Editing a minibinder against a TetR family regulator

The target, an actinomycete TetR family transcriptional regulator, possibly one domain of it: MARELHIAATSVYIHFADRDLATLECFHRDLVRATEQAEAGPAGPAGKLRARVLLLGEWVHRHPGLYKVLHESTLNQRTSMAFKQELAERTTAAVQRCMDAGLAPADDAATVSLDLRAAVHGAVSMRVNQPDLPWTPLEEQVDRFLVKLVGIPPEAL

The starting binder, 65 residues long: SEEIIESIELKNKKGDELRLEEIKDDDGTRYLLYINLPEEEGDQEIIPLTKDEFEILLKFFREQQ

Co-folded model of the target and the binder:
Amino acid sequence: MARELHIAATSVYIHFADRDLATLECFHRDLVRATEQAEAGPAGPAGKLRARVLLLGEWVHRHPGLYKVLHESTLNQRTSMAFKQELAERTTAAVQRCMDAGLAPADDAATVSLDLRAAVHGAVSMRVNQPDLPWTPLEEQVDRFLVKLVGIPPEAL
Amino acid sequence: SEEIIESIELKNKKGDELRLEEIKDDDGTRYLLYINLPEEEGDQEIIPLTKDEFEILLKFFREQQ
């Protein structure tokens, strides 16, 4: 059957620059708010890093389509998306605070953060795209990443 | 048969297109985002959305009008 249009399509000029895509941050505003609340909370550095990672996983579970748009789509070829750089910098700072507190071995926090972010994005992407794999609970997988990639002792999680 | 309930698009000067659609057929209602970057090789990209995600994007698209 041919498609039938009931509402007139309207075209508007848009620009896919970093500033224009900053307005797309409304799509993850609740994630940003939740991470800010956790950062202000009482948990130590390891708990705050753990919360940051788990909140992303919860957001992806609720918004798999927006995750694909913001992180996997061809739109990523057109723009650097400044909000993603900011999130990455905040994760790096959280890793550094774990090292400064003696909860992880001293290392290059930017490198460790990138390894952690790569593992987490791989996990959430595969959970979205291959949900029938025998996944363990996300919390357990994240804890393994924090132990093995960041070096946080299991008793600190 | 397939019936488009809602359709709205954004374009830029390069011809890049984002199109948001609500579609009803015999199997129910689907919400789709189409991404077409004409300077890139390949077919348009189609991303299925939840209803909540569609409503978030629809508000954004309407605010660009």
């Amino acid at each position: 059957m041919a498609r039938e249009l009931h509402i007139a399509a309207t075209s508007v000029y848009i620009h896919f620059a970093d500033r224009d895509l900053a307005t797309l941050e409304c799509f993850h505003r609740d994630l940003v708010r939740a991470t800010e609340q956790a950062e202000a909370g009482p948990a130590g550095p390891a708990g705050k890093l753990r919360a940051r990672v788990l909140l992303l996983g919860e957001w992806v579970h609720r918004h798999p389509g927006l995750y694909k748009v913001l992180h996997e789509s061809t739109l990523n070829q057109r723009t650097s998306m400044a909000f993603k750089q900011e999130l990455a910098e905040r994760t790096t700072a959280a890793v550094q605070r774990c090292m400064d507190a003696g909860l992880a071995p001293a290392d290059d926090a930017a490198t460790v953060s990138l390894d952690l972010r790569a593992a987490v994005h791989g996990a959430v992407s595969m959970r979205v795209n291959q949900p029938d794999l025998p996944w363990t609970p996300l919390e357990e997988q994240v804890d393994r990443f924090l132990v093995k990639l960041v070096g946080i002792p299991p008793e600190a999680l | 048969s397939e019936e488009i309930i809602e359709s709205i698009e954004l374009k830029n000067k390069k011809g890049d297109e984002l199109r948001l659609e609500e579609i009803k057929d015999d199997d129910g209602t689907r919400y789709l985002l189409y991404i077409n970057l004409p300077e890139e090789e390949g077919d348009q990209e189609i991303i299925p959305l939840t209803k909540d995600e569609f409503e978030i994007l629809l508000k954004f698209f309407r605010e660009q009008q």

The binder's first strand runs beside an extended stretch of the target that includes V12, I14 and F16. Its helix lies against target F27 and H63 to L66, while its other strands and loops reach target V69 and S73 to R78. All structures and binding effects here are evaluated in silico, and none is measured. Each mutant is made from the current lead, initially the starting binder, and compared with it.

We begin with L37→D + L57→F + F60→M. Binder L37 packs against target T74 and R78, L57 against target F27 and L66, and F60 against target F27. The combination is predicted to be deleterious. The new helix residues reach more of the target, including L24, but D37 only grazes target R78, and the salt bridge from binder E39 to that arginine disappears. Lost loop packing may outweigh the gains, though the edits cannot be separated.

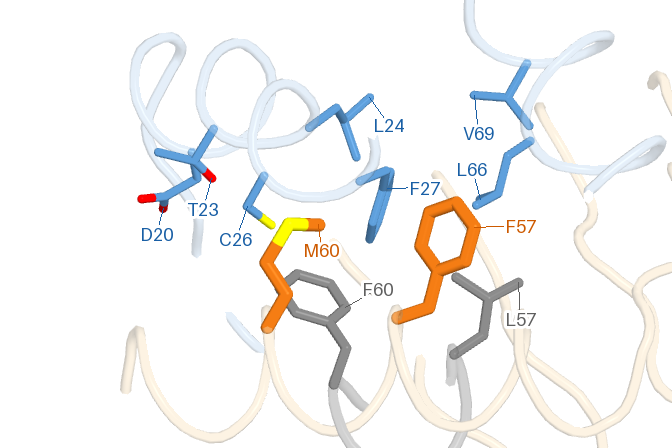
L57→F and F60→M near target L24, F27 and L66, with old side chains gray, new ones orange and target residues blue. Each close-up shows one of several predicted models, with close polar atoms joined by dashes; the text goes by what most predictions agree on, which may be fewer bonds.

L37→Y changes only the leucine lying on target T74 and R78. Predicted affinity holds steady. Tyrosine keeps both contacts and hydrogen-bonds to T74, perhaps offsetting the loss of the salt bridges from binder D16 and E39 to target R78.

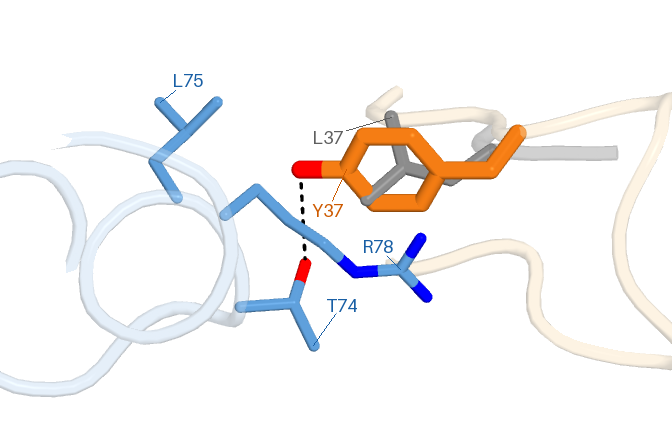
L37→Y beside target T74, L75 and R78.

S1→T alters the binder's first residue, which just brushes target M1. The edit is neutral in silico. The pose shifts and threonine finds no lasting partner, suggesting that this terminus contributes little.

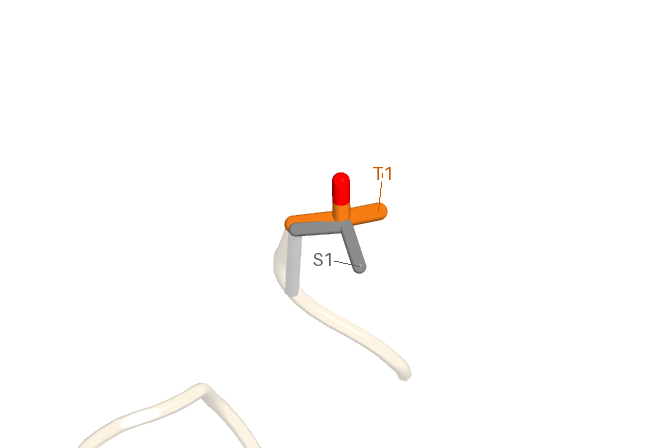
S1→T, with the old binder laid onto the new pose and no target residue close enough to draw.

Next is E3→P + E53→P + F60→L. Binder E3 rests on target H6 and F60 on target F27, while E53 packs against target H63, G65 and L66 and hydrogen-bonds to the backbone of the last two. Predicted affinity falls sharply, and the binder cannot be placed reliably. Proline cannot supply those hydrogen bonds and tends to disrupt strands and helices, but any of the edits could contribute.

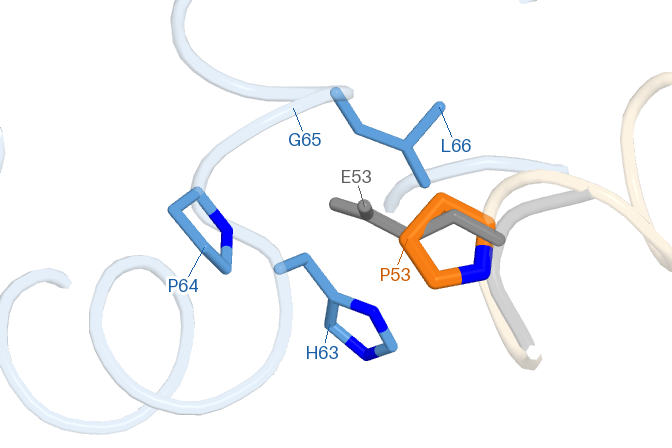
E53→P near target H63 to L66, with the mutant laid onto the earlier pose.

E40→D shortens a loop residue at the fringe of target Q77 and R78. It makes no appreciable difference in silico. Aspartate merely skims target T74, so neither acid appears to engage this surface.

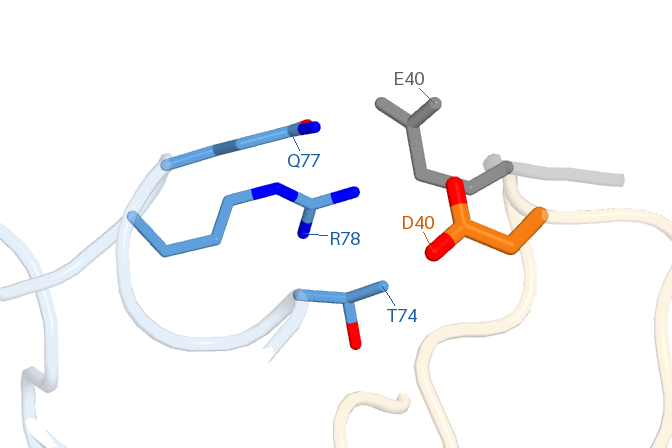
E40→D with target T74, Q77 and R78.

E9→F replaces a glutamate that packs against target S11 and hydrogen-bonds to it. The prediction is neutral. The ring keeps the packing without the bond, which therefore seems dispensable.

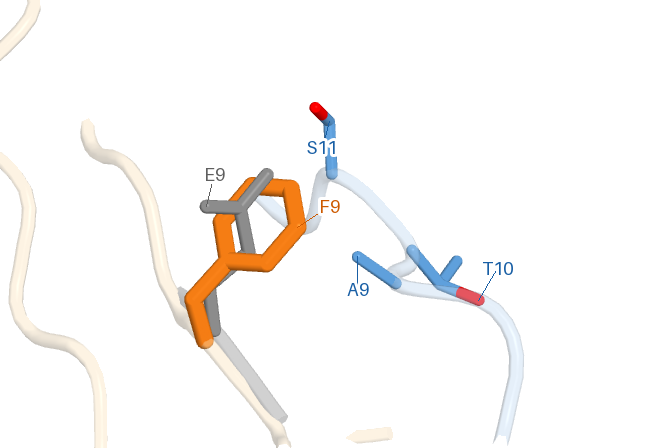
E9→F alongside target A9, T10 and S11.

E21→Q removes the charge from a residue salt-bridged to target R3. The mutant performs like the current lead in silico. Glutamine makes no stable contact, and binder E2 also loses its bridge to R3, so these charge pairs probably matter little.

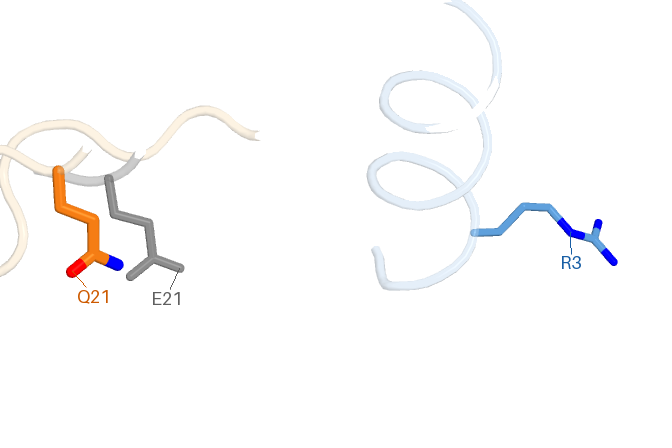
E21→Q and target R3.

Now consider S7→R + L10→A + E40→F. Binder S7 lightly touches target L5 and I7 to A9, L10 packs on target I14, and E40 is at the edge of target Q77 and R78. Predicted affinity rises, and this mutant becomes the current lead. R7 forms a backbone hydrogen bond with target V12, A10 fits against target I14 and F16, and F40 covers target T74 and Q77. A small side chain may let the strands sit closer while the ring adds buried surface, but no single edit can be credited.

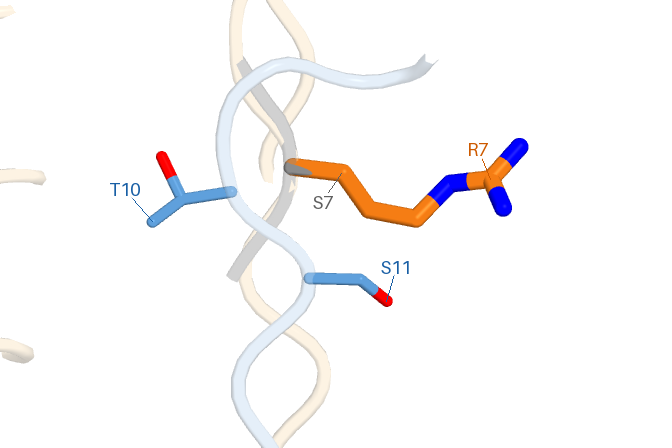
S7→R near target T10 and S11, with the old binder laid onto the new pose.

R7→A trims the new arginine, whose backbone pairs with target V12. The edit is predicted to be neutral, so R7 stays. Alanine only brushes target T10 to V12, which suggests that the arginine side chain is not essential to the preceding gain.

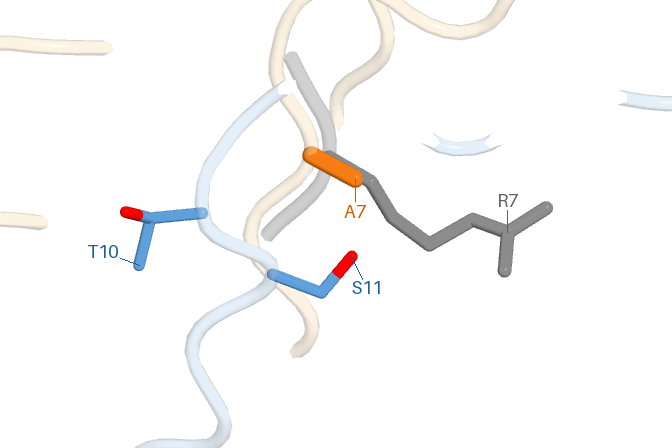
R7→A beside target T10 and S11.

In N12→Y + E53→S + F60→V, binder N12 starts out packed on target F16 and hydrogen-bonded to target D18. E53 holds the target backbone at G65 and L66, and F60 lies on target L24 and F27. This mutant underperforms severely in silico and yields no dependable pose. Serine may be too short to reach the backbone, valine too small to replace the ring, or tyrosine too bulky.

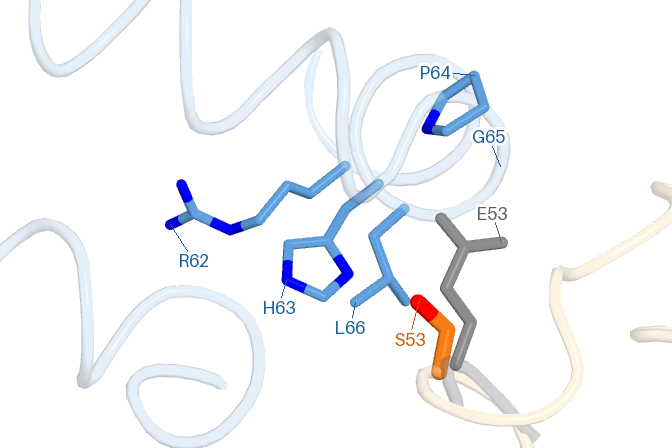
E53→S near target R62 to L66, with the mutant laid onto the earlier pose.

L37→Q + P38→Q + F40→Y makes a binder loop more polar. L37 packs on target T74, L75 and R78, P38 grazes target R78, and F40 covers target T74 and Q77. Predicted affinity falls. Q37 trades its packing for hydrogen bonds to T74 and R78, Q38 finds no steady partner, and Y40 stays on T74 while hydrogen-bonding to Q77. Exposed hydrogen bonds compete with water and may not repay the lost packing.

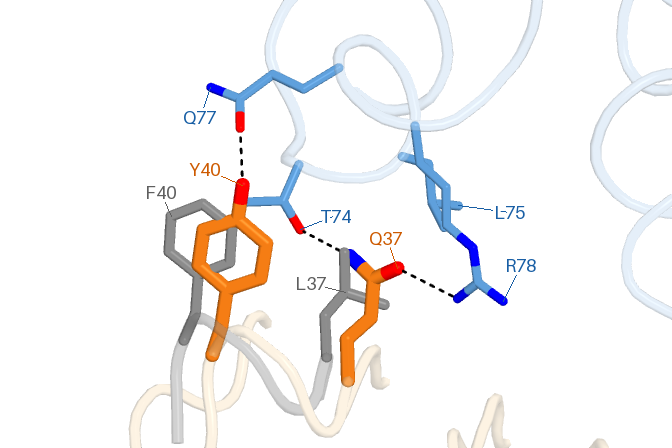
L37→Q and F40→Y with target T74, L75, Q77 and R78.

The next mutant carries A10→M + D16→E + F40→S. Binder A10 sits on target I14 and F16, D16 pairs with target R78, and F40 lies over target T74 and Q77. It underperforms in silico. M10 and E16 keep the same partners, whereas S40 loses its hold on the target. The missing ring is a plausible cause, although methionine could also crowd the strand.

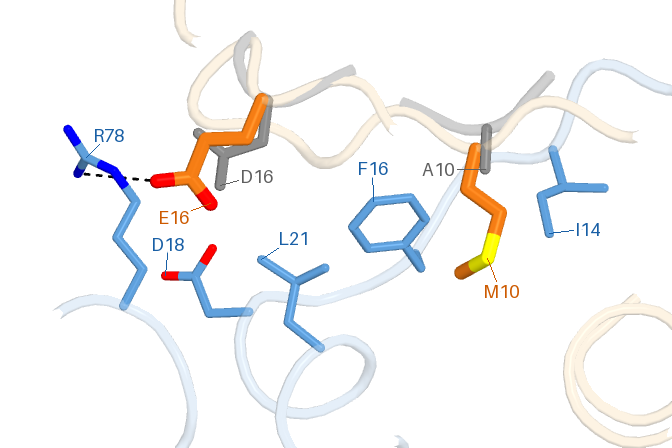
D16→E and A10→M among target I14, F16, D18, L21 and R78.

E53→D shortens the acid that lies on target H63, G65 and L66 and binds the backbone there. The edit is predicted to be beneficial and joins the current lead. Aspartate keeps those contacts and adds a hydrogen bond to H63, while binder T50 and I56 gain packing on target P64 and L66, respectively. The shorter, less flexible side chain probably seats the helix more snugly.

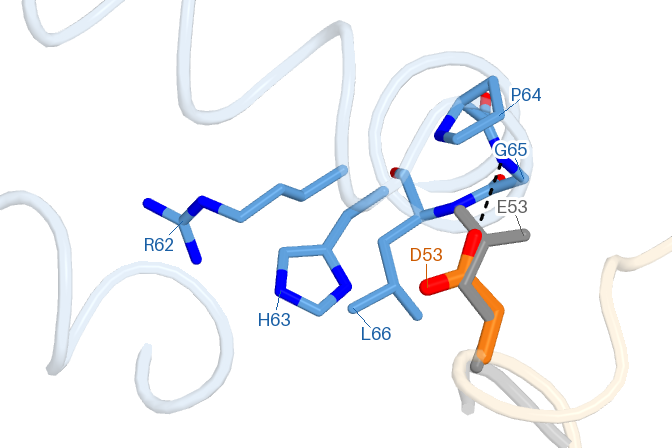
E53→D next to target R62 to L66.

I5→R + K14→V + L49→E edits three separate spots. Binder I5 skims target A8 and T10, K14 lies against target D18, and L49 packs on target G65. The set is predicted to be strongly deleterious. R5 remains peripheral, V14 loses touch with the target, and E49 still sits on G65. Burying an acid near D53 and removing a lysine beside target D18 could both be costly, but the contacts do not fully explain so large a drop.

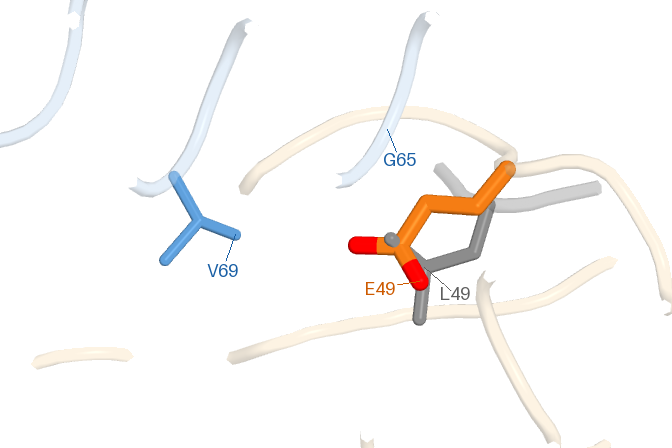
L49→E with target G65 and V69.

Q64→M changes a residue at the end of the binder helix, in faint contact with target H15, F16 and D20. The mutant outperforms the current lead in silico and replaces it. Methionine packs against target I14, F16 and D20, and binder K14 gains a salt bridge to target D18. A flexible nonpolar chain likely suits the I14 and F16 surface better than an amide does.

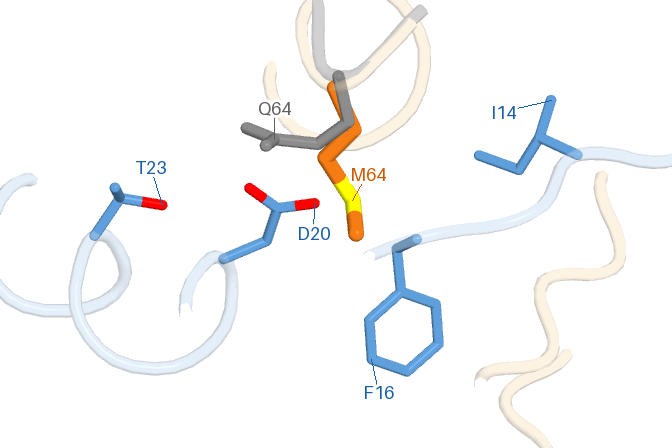
Q64→M near target I14, F16, D20 and T23.

D16→L swaps out an aspartate that packs against target R78 and forms a salt bridge with it. Predicted affinity drops. Leucine turns to target F16 and L75, while binder L18 loses its contact with L75. The new packing seems to displace existing packing, leaving nothing to repay the lost charge pair.

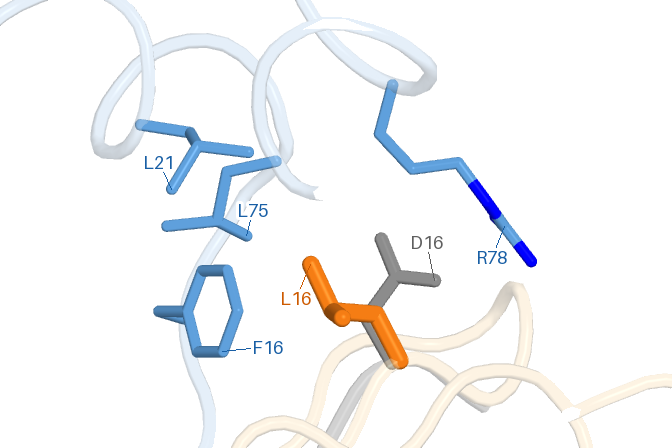
D16→L among target F16, L21, L75 and R78.

In E3→L + K14→R + E45→Q, binder E3 begins on target A8 and K14 in a salt bridge with target D18. E45 packs on target S73 and hydrogen-bonds to the side chain and backbone of target T74. Together the edits are predicted to be neutral and are not kept. L3 moves to target I7, R14 retains the bridge but approaches the like-charged target R78, and Q45 preserves the glutamate's contacts. Hydrogen bonding may thus matter more than charge at position 45.

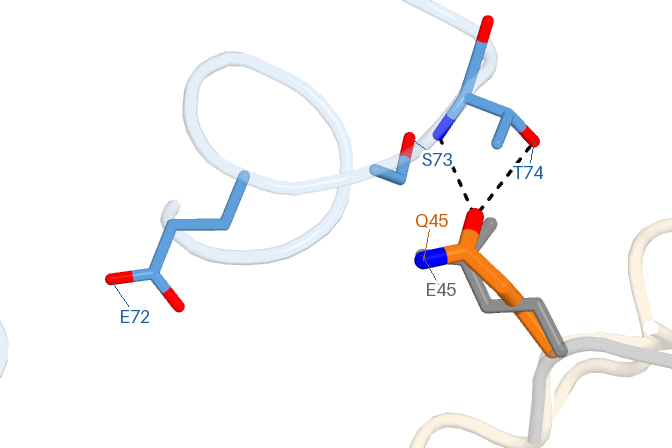
E45→Q beside target E72, S73 and T74.

The best design carries S7→R + L10→A + E40→F + E53→D + Q64→M. It far outperforms the start in silico, and its interface is predicted with confidence.

Its sequence: SEEIIERIEAKNKKGDELRLEEIKDDDGTRYLLYINLPEFEGDQEIIPLTKDDFEILLKFFREMQ

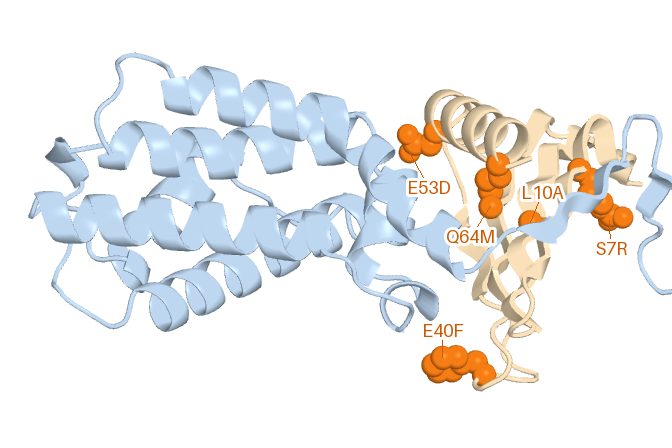
The whole final complex, with the target pale blue, the binder pale orange and side chains that differ from the start as orange spheres.

For this target, the predictions favor a binder strand that pairs through its backbone with target T10 to F16, and nonpolar cover for target I14 and F16 from binder A10 and M64. They favor a short acid at binder position 53, bonded to target H63 and the G65 and L66 backbone. Binder I56, L57 and F60 pack around target F27, although their individual worth is untested. The clearest single-edit gains are D53 and M64.

Around target T74 to R78, the predictions favor bulky side chains at binder positions 37 and 40, a hydrogen-bonding one at 45 and an acid at 16. A basic residue at 14 complements target D18, while positions 1, 7, 9 and 21 tolerate the changes tried. Avoid leucine at 16. On the weaker evidence of combined edits, also avoid small or strongly polar replacements at 37 and 40, an acid at 49, valine at 14, and losing the acid at 53 together with the ring at 60.